Substitutions in a minibinder against a Mesorhizobium dehydrogenase domain protein

The target is a 3-hydroxyacyl-CoA dehydrogenase NAD-binding domain-containing protein from an unclassified Mesorhizobium.

Target sequence: MRIACIGTGAIGANWVAMFITGTHEVTAWESDAGLAGSSIGRLDRYEPQLRELQMPTVRSRLRLCVSLGEAVAEAELVQENAPEQIDLKRALVREIASLAPLDSIIASSTSGLLPADIASDIPNPGRLLVAHPFFPPHLRDRRHT

Starting binder sequence: SKIEELKEEMEEIEKERKEELGKNSPNFTPKQKKIAFQVAKNAARSWFLNQLMKLLEEEEEEEEQ

Modelled complex:
């Protein structure tokens, strides 16, 4: 599967790490290229633990892109990691939707924002899914009962 | 170990997310289902890696004291 990771700060580095431990081809983009390099370098700290769990990272499956358009052009799945602010996520999702294939799925890392609100301005809002372990929030409580 | 416990919880989270997405999306095409299951897996693995990072950063802070 071709996956794009958008936003490579601390949260973005986690997403990149998990995708390159699979059989996926991964592109990554961050507007600050210095942050992208620093975030990718953090993978080395977790590599021994991941290898012990039989989840080794494969850096050759990762490509760092110089633009958002390059990162999402052939993506089947786009993971967005913008800050937890509705205006920032909405703006990024609009850009992704204008640049990615029309049939691509957009996964949001949001913990509390509504997918309909994030995707309100794109032509197919149903293509946005939430990639959070306990979304909607009430499922967290049910899990621990 | 704590890391093994986190991995087991990651697997349970993935199971729960797949179930939730399956219930709420009965008309997904096979392609849409495959992507939705990958989203569930990604959410669980992201949670796991965040927990791992917290453990490792706590160790670094304790060593720097």
């Amino acid at each position: 599967m071709r996956i794009a990771c958008i936003g490579t700060g601390a949260i973005g580095a986690n997403w990149v790490a998990m995708f390159i431990t699979g059989t996926h081809e991964v592109t990554a983009w961050e507007s600050d290229a210095g942050l992208a390099g620093s975030s990718i370098g953090r993978l080395d700290r977790y590599e021994p633990q991941l290898r012990e769990l039989q989840m080794p990272t494969v850096r050759s499956r990762l490509r760092l892109c110089v633009s958002l358009g390059e990162a999402v052009a052939e993506a089947e799945l786009v993971q967005e990691n913008a800050p937890e602010q509705i205006d920032l996520k909405r703006a990024l999702v609009r850009e992704i939707a204008s640049l990615a294939p029309l049939d691509s799925i957009i996964a949001s890392s949001t913990s509390g924002l509504l997918p309909a609100d994030i995707a309100s301005d794109i032509p197919n809002p149903g293509r946005l899914l939430v990639a959070h372990p306990f979304f909607p929030p009430h499922l967290r409580d049910r899990r621990h009962t | 170990s704590k890391i093994e416990e986190l991995k087991e919880e990651m697997e349970e989270i993935e199971k729960e997310r797949k179930e939730e997405l399956g219930k709420n999306s009965p008309n997904f095409t096979p392609k849409q289902k495959k992507i939705a299951f990958q989203v569930a897996k990604n959410a669980a693995r992201s949670w796991f890696l965040n927990q791992l990072m917290k453990l490792l950063e706590e160790e670094e802070e304790e060593e720097e004291q």

However plausible they look, all structures and binding effects here are computed, not measured.

1. The binder's Glu20, in its first helix, lies against the target's Leu139. What does removing its charge with E20Q do? Result: Predicted affinity falls. Gln20 makes no lasting contact, and the binder's Ile13 and Arg17 lose contacts with the target's Pro133 to Phe135 loop. The glutamate may help position the first helix, and it stays.

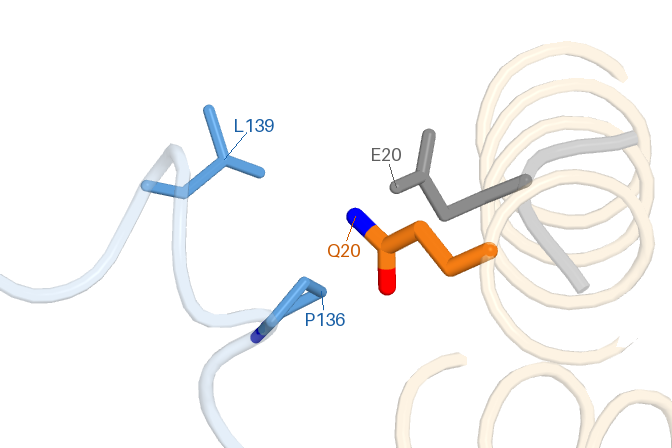
E20Q near the target's Pro136 and Leu139, with the old side chain gray, the new one orange and target residues blue. The close-ups each come from a single predicted structure, whose polar contacts are dashed; some don't hold up in repeat predictions, and the text doesn't count them.

2. The binder's Lys7 grazes the target's Leu53, Phe48 rests on that same leucine, and Met53 meets the target's Asn14 and Tyr46. How does a mutant with K7Y, F48I and M53H fare? Result: Predicted binding is weaker. The complex cannot be placed reliably, so no contacts explain the loss, and all three substitutions are dropped.

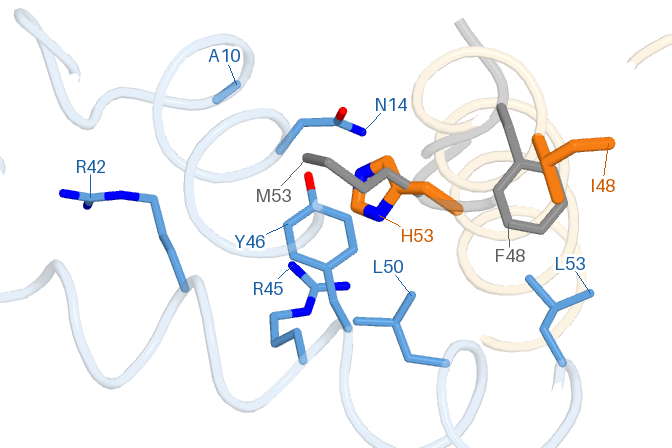
M53H and F48I, with target residues including Asn14, Tyr46 and Leu53.

3. The binder's Arg17 touches the target's Pro133 and hydrogen-bonds to the backbone of Phe135. What happens with R17F? Result: Predicted affinity is about the same, and the arginine is kept. Phe17 cannot make the hydrogen bond but settles against the target's Pro136 and Pro137. Aromatic rings pack well on proline, which may offset the loss.

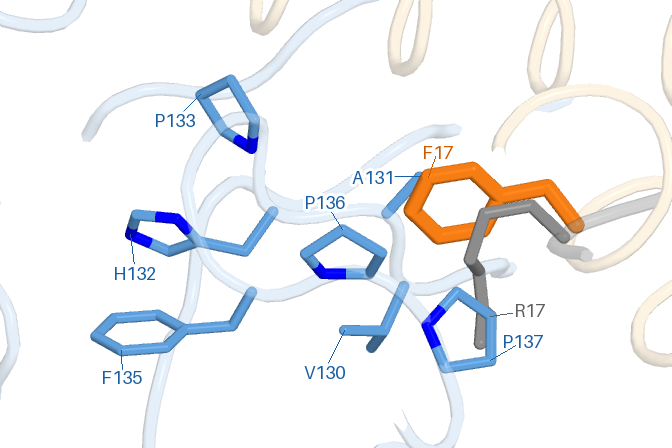
R17F beside the target's Pro133, Phe135, Pro136 and Pro137.

4. In the binder's second helix, Asn42 sits against the target's Trp15, Met18 and Phe19. How does this site respond to N42R? Result: The mutant has weaker predicted binding and is set aside. It has no dependable pose to inspect, but a long, charged arginine is probably too large for this nonpolar spot.

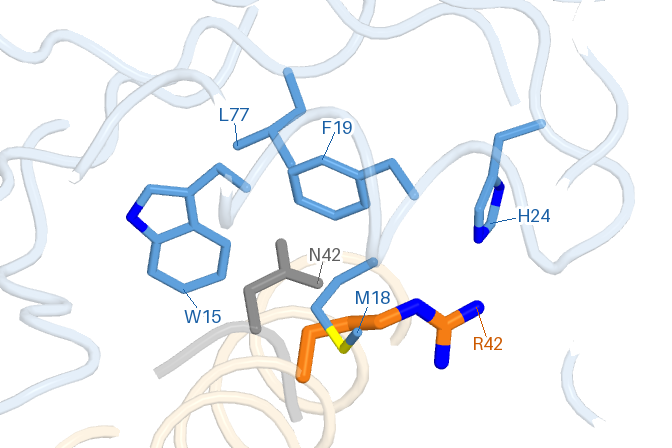
N42R among target residues including Trp15, Met18 and Phe19.

5. Near Asn42, the binder's Ile35 contacts the target's Met1, Leu77 and Ile105, while Val39 contacts Leu77, Ala107, Leu129 and Ala131. What comes of combining I35E, V39Q and N42Y? Result: Predicted affinity falls, and none is kept. The binder shifts, with Gln39 hydrogen-bonding to the target's Gln79 and Tyr42 to His24. Glu35, however, loses the target's Leu77 and Ile105 and approaches the like charge of Glu76. Repulsion and poorer nonpolar packing may outweigh the new bonds, though no substitution is tested separately.

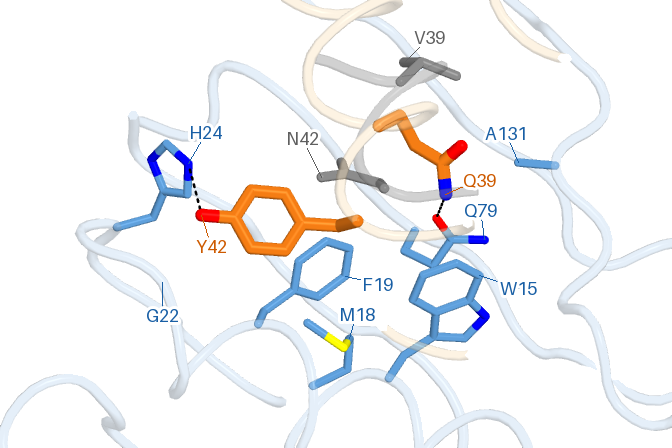
V39Q and N42Y, with target residues including Phe19, His24, Gln79 and Ala131.

6. The binder's Glu16 has no regular partner, Ile35 covers the target's Met1, Leu77 and Ile105, and Glu57 brushes Arg45 and Tyr46. What do E16W, I35L and E57D do together? Result: There is little change in predicted affinity, so the starting design remains the best design so far. Trp16 reaches the target's Pro136, His138 and Leu139, and Asp57 hydrogen-bonds to Tyr46. Leu35 keeps the target's Met1 and Ile105 but trades Leu77 for Glu76. Other binder residues lose Pro133, so gains and losses may cancel.

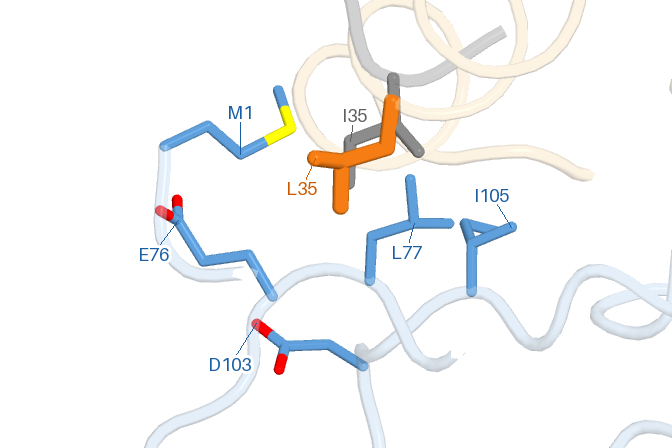
I35L, with target residues including Met1, Glu76, Leu77 and Ile105.

7. The binder's Ile13 leans on the target's Pro133 and Phe134, Ser46 on Trp15, and Leu56 on Tyr46 and Gln49. What is the effect of I13V, S46I and L56K? Result: Predicted binding is much as before, and the mutant is not adopted. In a shifted pose, Ile46 adds the target's Asn14, Met18 and Pro133 to its contacts, while Val13 and Lys56 hardly reach the target. Extra packing in the middle may balance less at the edges.

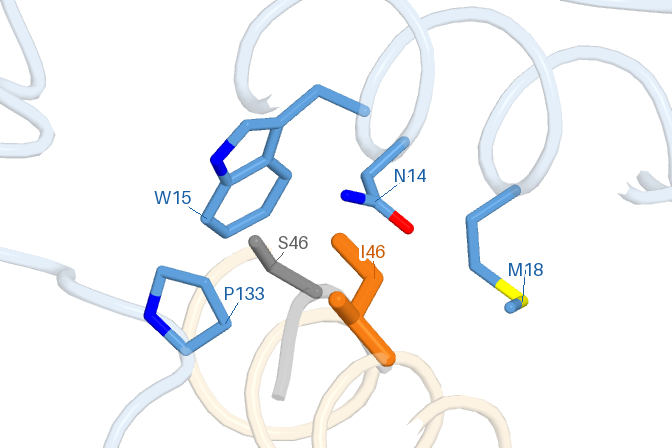
S46I with the target's Asn14, Trp15, Met18 and Pro133.

8. The binder's Val39 faces the nonpolar target strands around Leu77 and Ala107, Phe48 touches Leu53, and Leu56 touches Tyr46 and Gln49. Where do V39N, F48M and L56I lead? Result: They make predicted binding weaker and are discarded. Met48 keeps the target's Leu53, and Ile56 keeps only Gln49. Asn39 hydrogen-bonds to the target's Gln79 but gives up Ala107, Leu129 and Ala131. As in mutant 5, an amide here accompanies a loss, suggesting that position 39 prefers a nonpolar side chain.

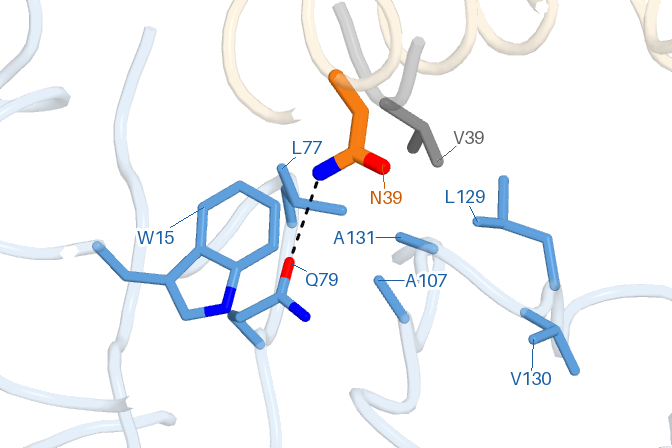
V39N, with target residues including Leu77, Gln79, Ala107 and Ala131.

9. Three binder residues make only glancing contact: Lys7 with the target's Leu53, Glu9 with Arg143, and Glu57 with Arg45 and Tyr46. What follows from K7H, E9D and E57L? Result: Predicted affinity falls, so the old residues stay. His7 packs against the target's Leu53, but Asp9 has no stable partner and Leu57 only skims Arg45. The binder's Ile13 and Arg17 also lose the target's Pro133. Shortening or removing acidic side chains near target arginines could contribute.

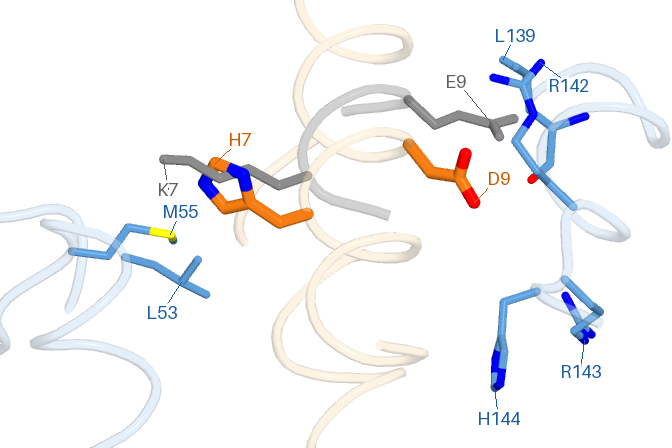
E9D and K7H, with target residues including Leu53 and Arg143.

10. The binder's Lys23 and Asn24, in the first helix, and Glu64, near the chain's end, have no persistent target contacts. What do K23R, N24Q and E64Q bring? Result: Predicted affinity rises, and this mutant becomes the best design so far. The longer Gln24 just reaches the target's Leu129, Val130 and Phe135, while Arg23 and Gln64 remain free. Such faint contacts do not really explain the gain.

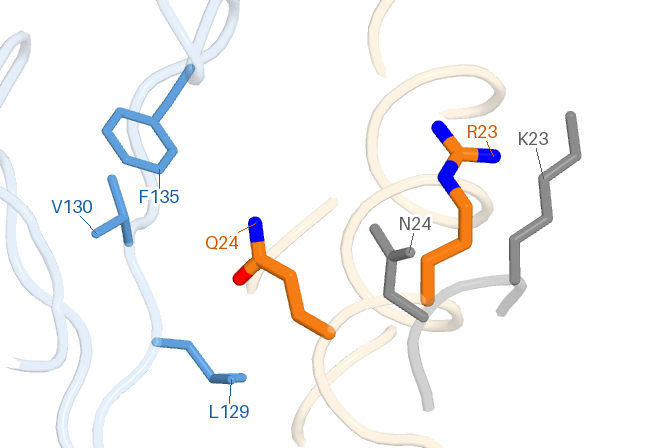
N24Q and K23R near the target's Leu129, Val130 and Phe135.

11. In this new background, the binder's Ala43 touches the target's Pro133. What does the larger side chain of A43M do? Result: Predicted binding is stronger, and Met43 is carried forward. It packs against the target's Ala131, while the binder's Trp47 gains Phe135 and Gln32 hydrogen-bonds to the backbone of Asp103. A flexible, nonpolar methionine probably fills space that alanine leaves open.

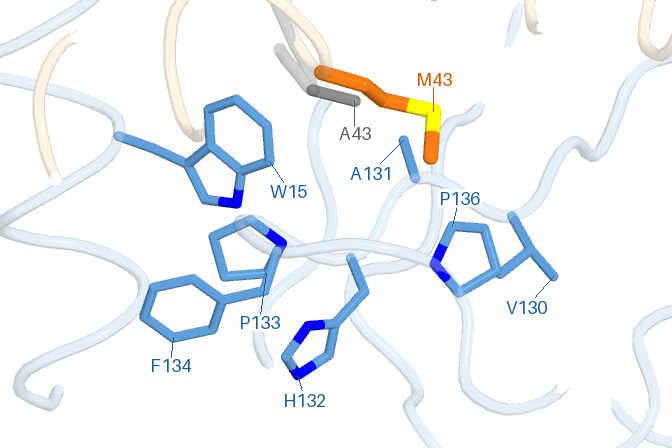
A43M, with target residues including Ala131, His132, Pro133 and Phe134.

12. The binder's Gln38 contacts the target's Met1 and His24, Leu49 contacts Met18 and Met55, and Glu57 forms a salt bridge with Arg42 while touching Tyr46. How do Q38E, L49W and E57K turn out? Result: Predicted affinity falls sharply, and all are rejected. Glu38 keeps its neighbours and hydrogen-bonds to the target's His24, and Trp49 spreads over Ala17, Met18, Leu43 and Leu50. Lys57 loses the salt bridge, and the binder's Gln32 and Arg45 lose backbone hydrogen bonds. The altered charges or the tryptophan's bulk could contribute, but their effects cannot be separated.

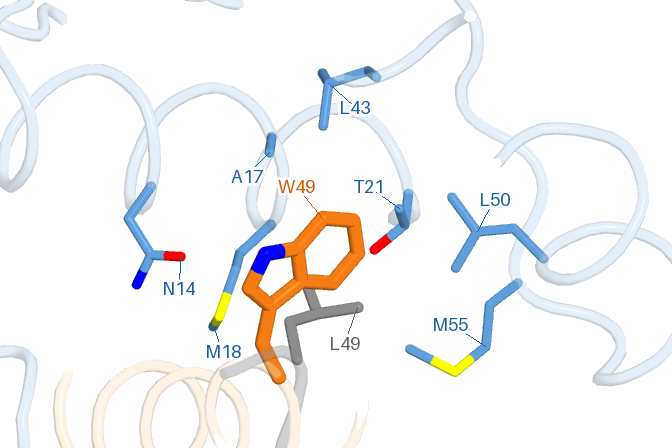
L49W, with target residues including Ala17, Met18, Leu43 and Leu50.

13. The binder's Ser46 now touches the target's Trp15 and Pro133 and hydrogen-bonds to the proline's backbone. What does S46I do on its own? Result: Weaker binding is predicted, so serine stays. Ile46 contacts the target's Asn14, Trp15 and Met18 but has no hydroxyl for that bond. The substitution may cost more here than in mutant 7, which has different companions and whose parent lacks the bond.

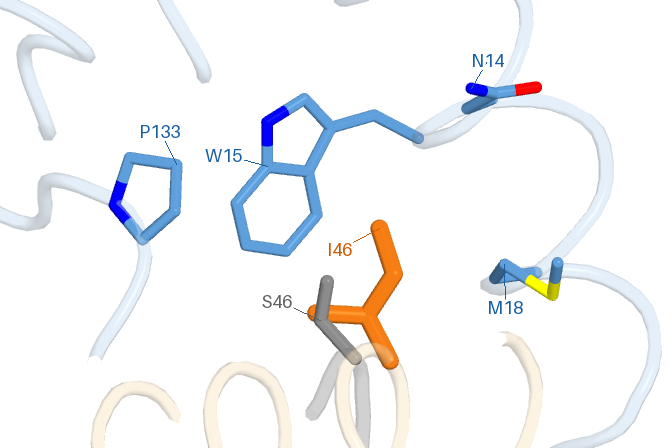
S46I beside the target's Asn14, Trp15, Met18 and Pro133.

14. The binder's Arg45 lies on the target's Met18 and Met55 and hydrogen-bonds to Thr21. Binder Leu52 grazes the target's Leu50 and Leu53, and Glu57 pairs with Arg42. What happens with R45D, L52I and E57K? Result: Predicted affinity holds roughly level, and the best design so far is unchanged. Asp45 keeps only the target's Met18 and Lys57 loses the salt bridge, but Ile52 packs on Leu53. The lost polar contacts seem dispensable or compensated, so E57K alone is unlikely to explain mutant 12.

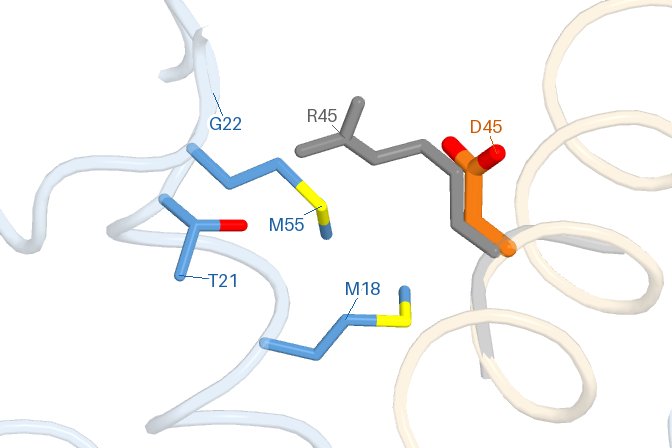
R45D with the target's Met18, Thr21, Gly22 and Met55.

15. Phe28, in the loop between the binder's helices, rests on the target's Ile105, Gly126 and Arg127. Binder Phe48 meets the target's Leu53 and Met55, and Leu56 meets Tyr46 and Gln49. What is the outcome of F28M, F48Y and L56K? Result: Predicted affinity rises, making this the best design so far. Met28 only brushes the target's Ile105 and Tyr48 has no regular contact, but Lys56 forms a salt bridge with Glu52. The binder shifts, and its Gln24 and Ser25 hydrogen-bond to the target backbone at Val130 and Gly126, respectively. The new seating may explain the gain, though no single substitution can be credited.

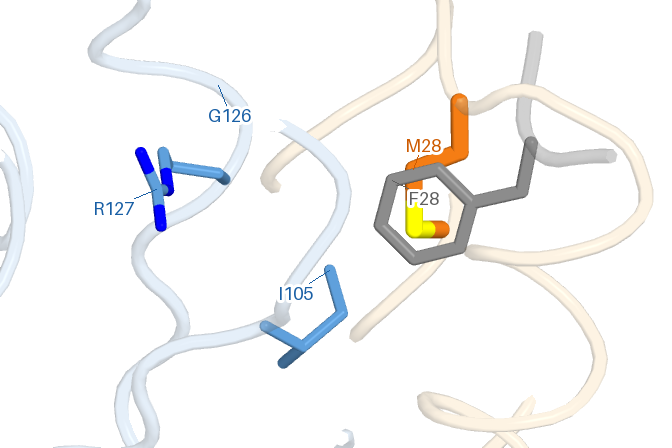
F28M near the target's Ile105, Gly126 and Arg127.

16. The binder's Leu49 now touches the target's Leu50. What does L49W do by itself? Result: Predicted binding is essentially unchanged, and leucine is retained. Trp49 adds the target's Asn14, Ala17, Met18, Tyr46 and Phe135, so there appears to be room for it, at least in this pose. Broader contact need not raise predicted affinity.

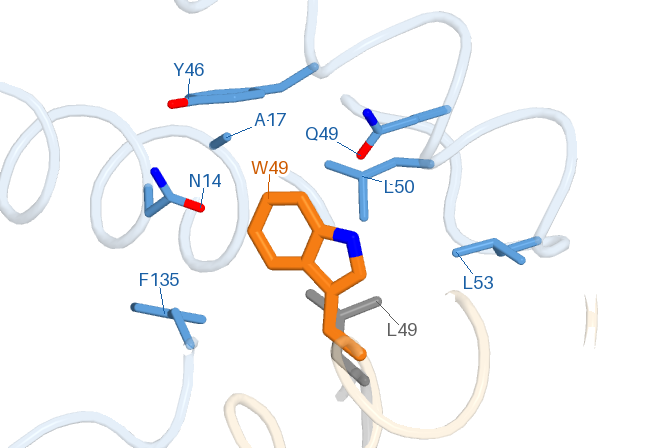
L49W, with target residues including Asn14, Ala17, Tyr46, Leu50 and Phe135.

The best design overall is mutant 15, which carries K23R, N24Q, F28M, A43M, F48Y, L56K and E64Q. Its predicted binding is far stronger than the starting design's, and its interface is modelled with confidence.

Final binder sequence: SKIEELKEEMEEIEKERKEELGRQSPNMTPKQKKIAFQVAKNMARSWYLNQLMKLKEEEEEEEQQ

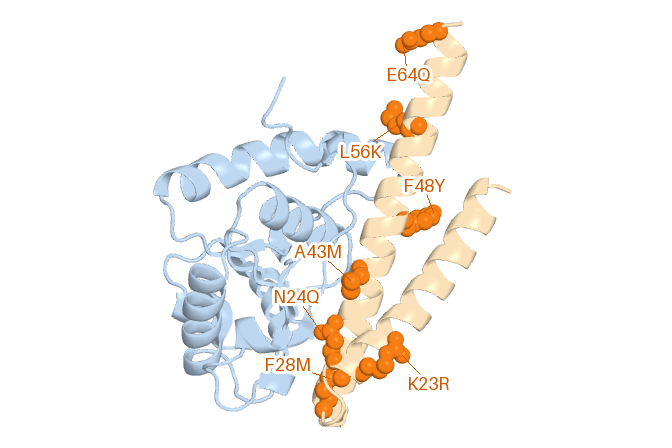
The final complex, with the target pale blue, the binder pale orange and side chains that differ from the start as orange spheres.

The predictions favor a binder whose second helix lays nonpolar side chains along this target. Binder Ile35 and Val39 cover the target's strands at Leu77, Ile105 and Ala107, and Met43 and Trp47 meet Ala131 and Phe134. Methionine at 43 is the only substitution that raises predicted affinity when tested alone. Further along, binder Leu49, Leu52 and Met53 cover the target's helix at Leu50 and Leu53.

The predictions also favor compact polar residues at binder positions 42 and 46: asparagine against the target's Trp15 and Phe19, and serine hydrogen-bonded to the backbone of Phe134. Around the rim, the preferred design has backbone hydrogen bonds from binder Gln24 and Ser25, and salt bridges from Lys31 and Lys56 to the target's Asp103 and Glu52.

They argue against a bulky residue at binder position 42, isoleucine at 46 once serine bonds to the target backbone, and replacing Glu20 with glutamine. Less certainly, since these appear only in combinations, they disfavor an acid at 35 or 38 and an amide at 39.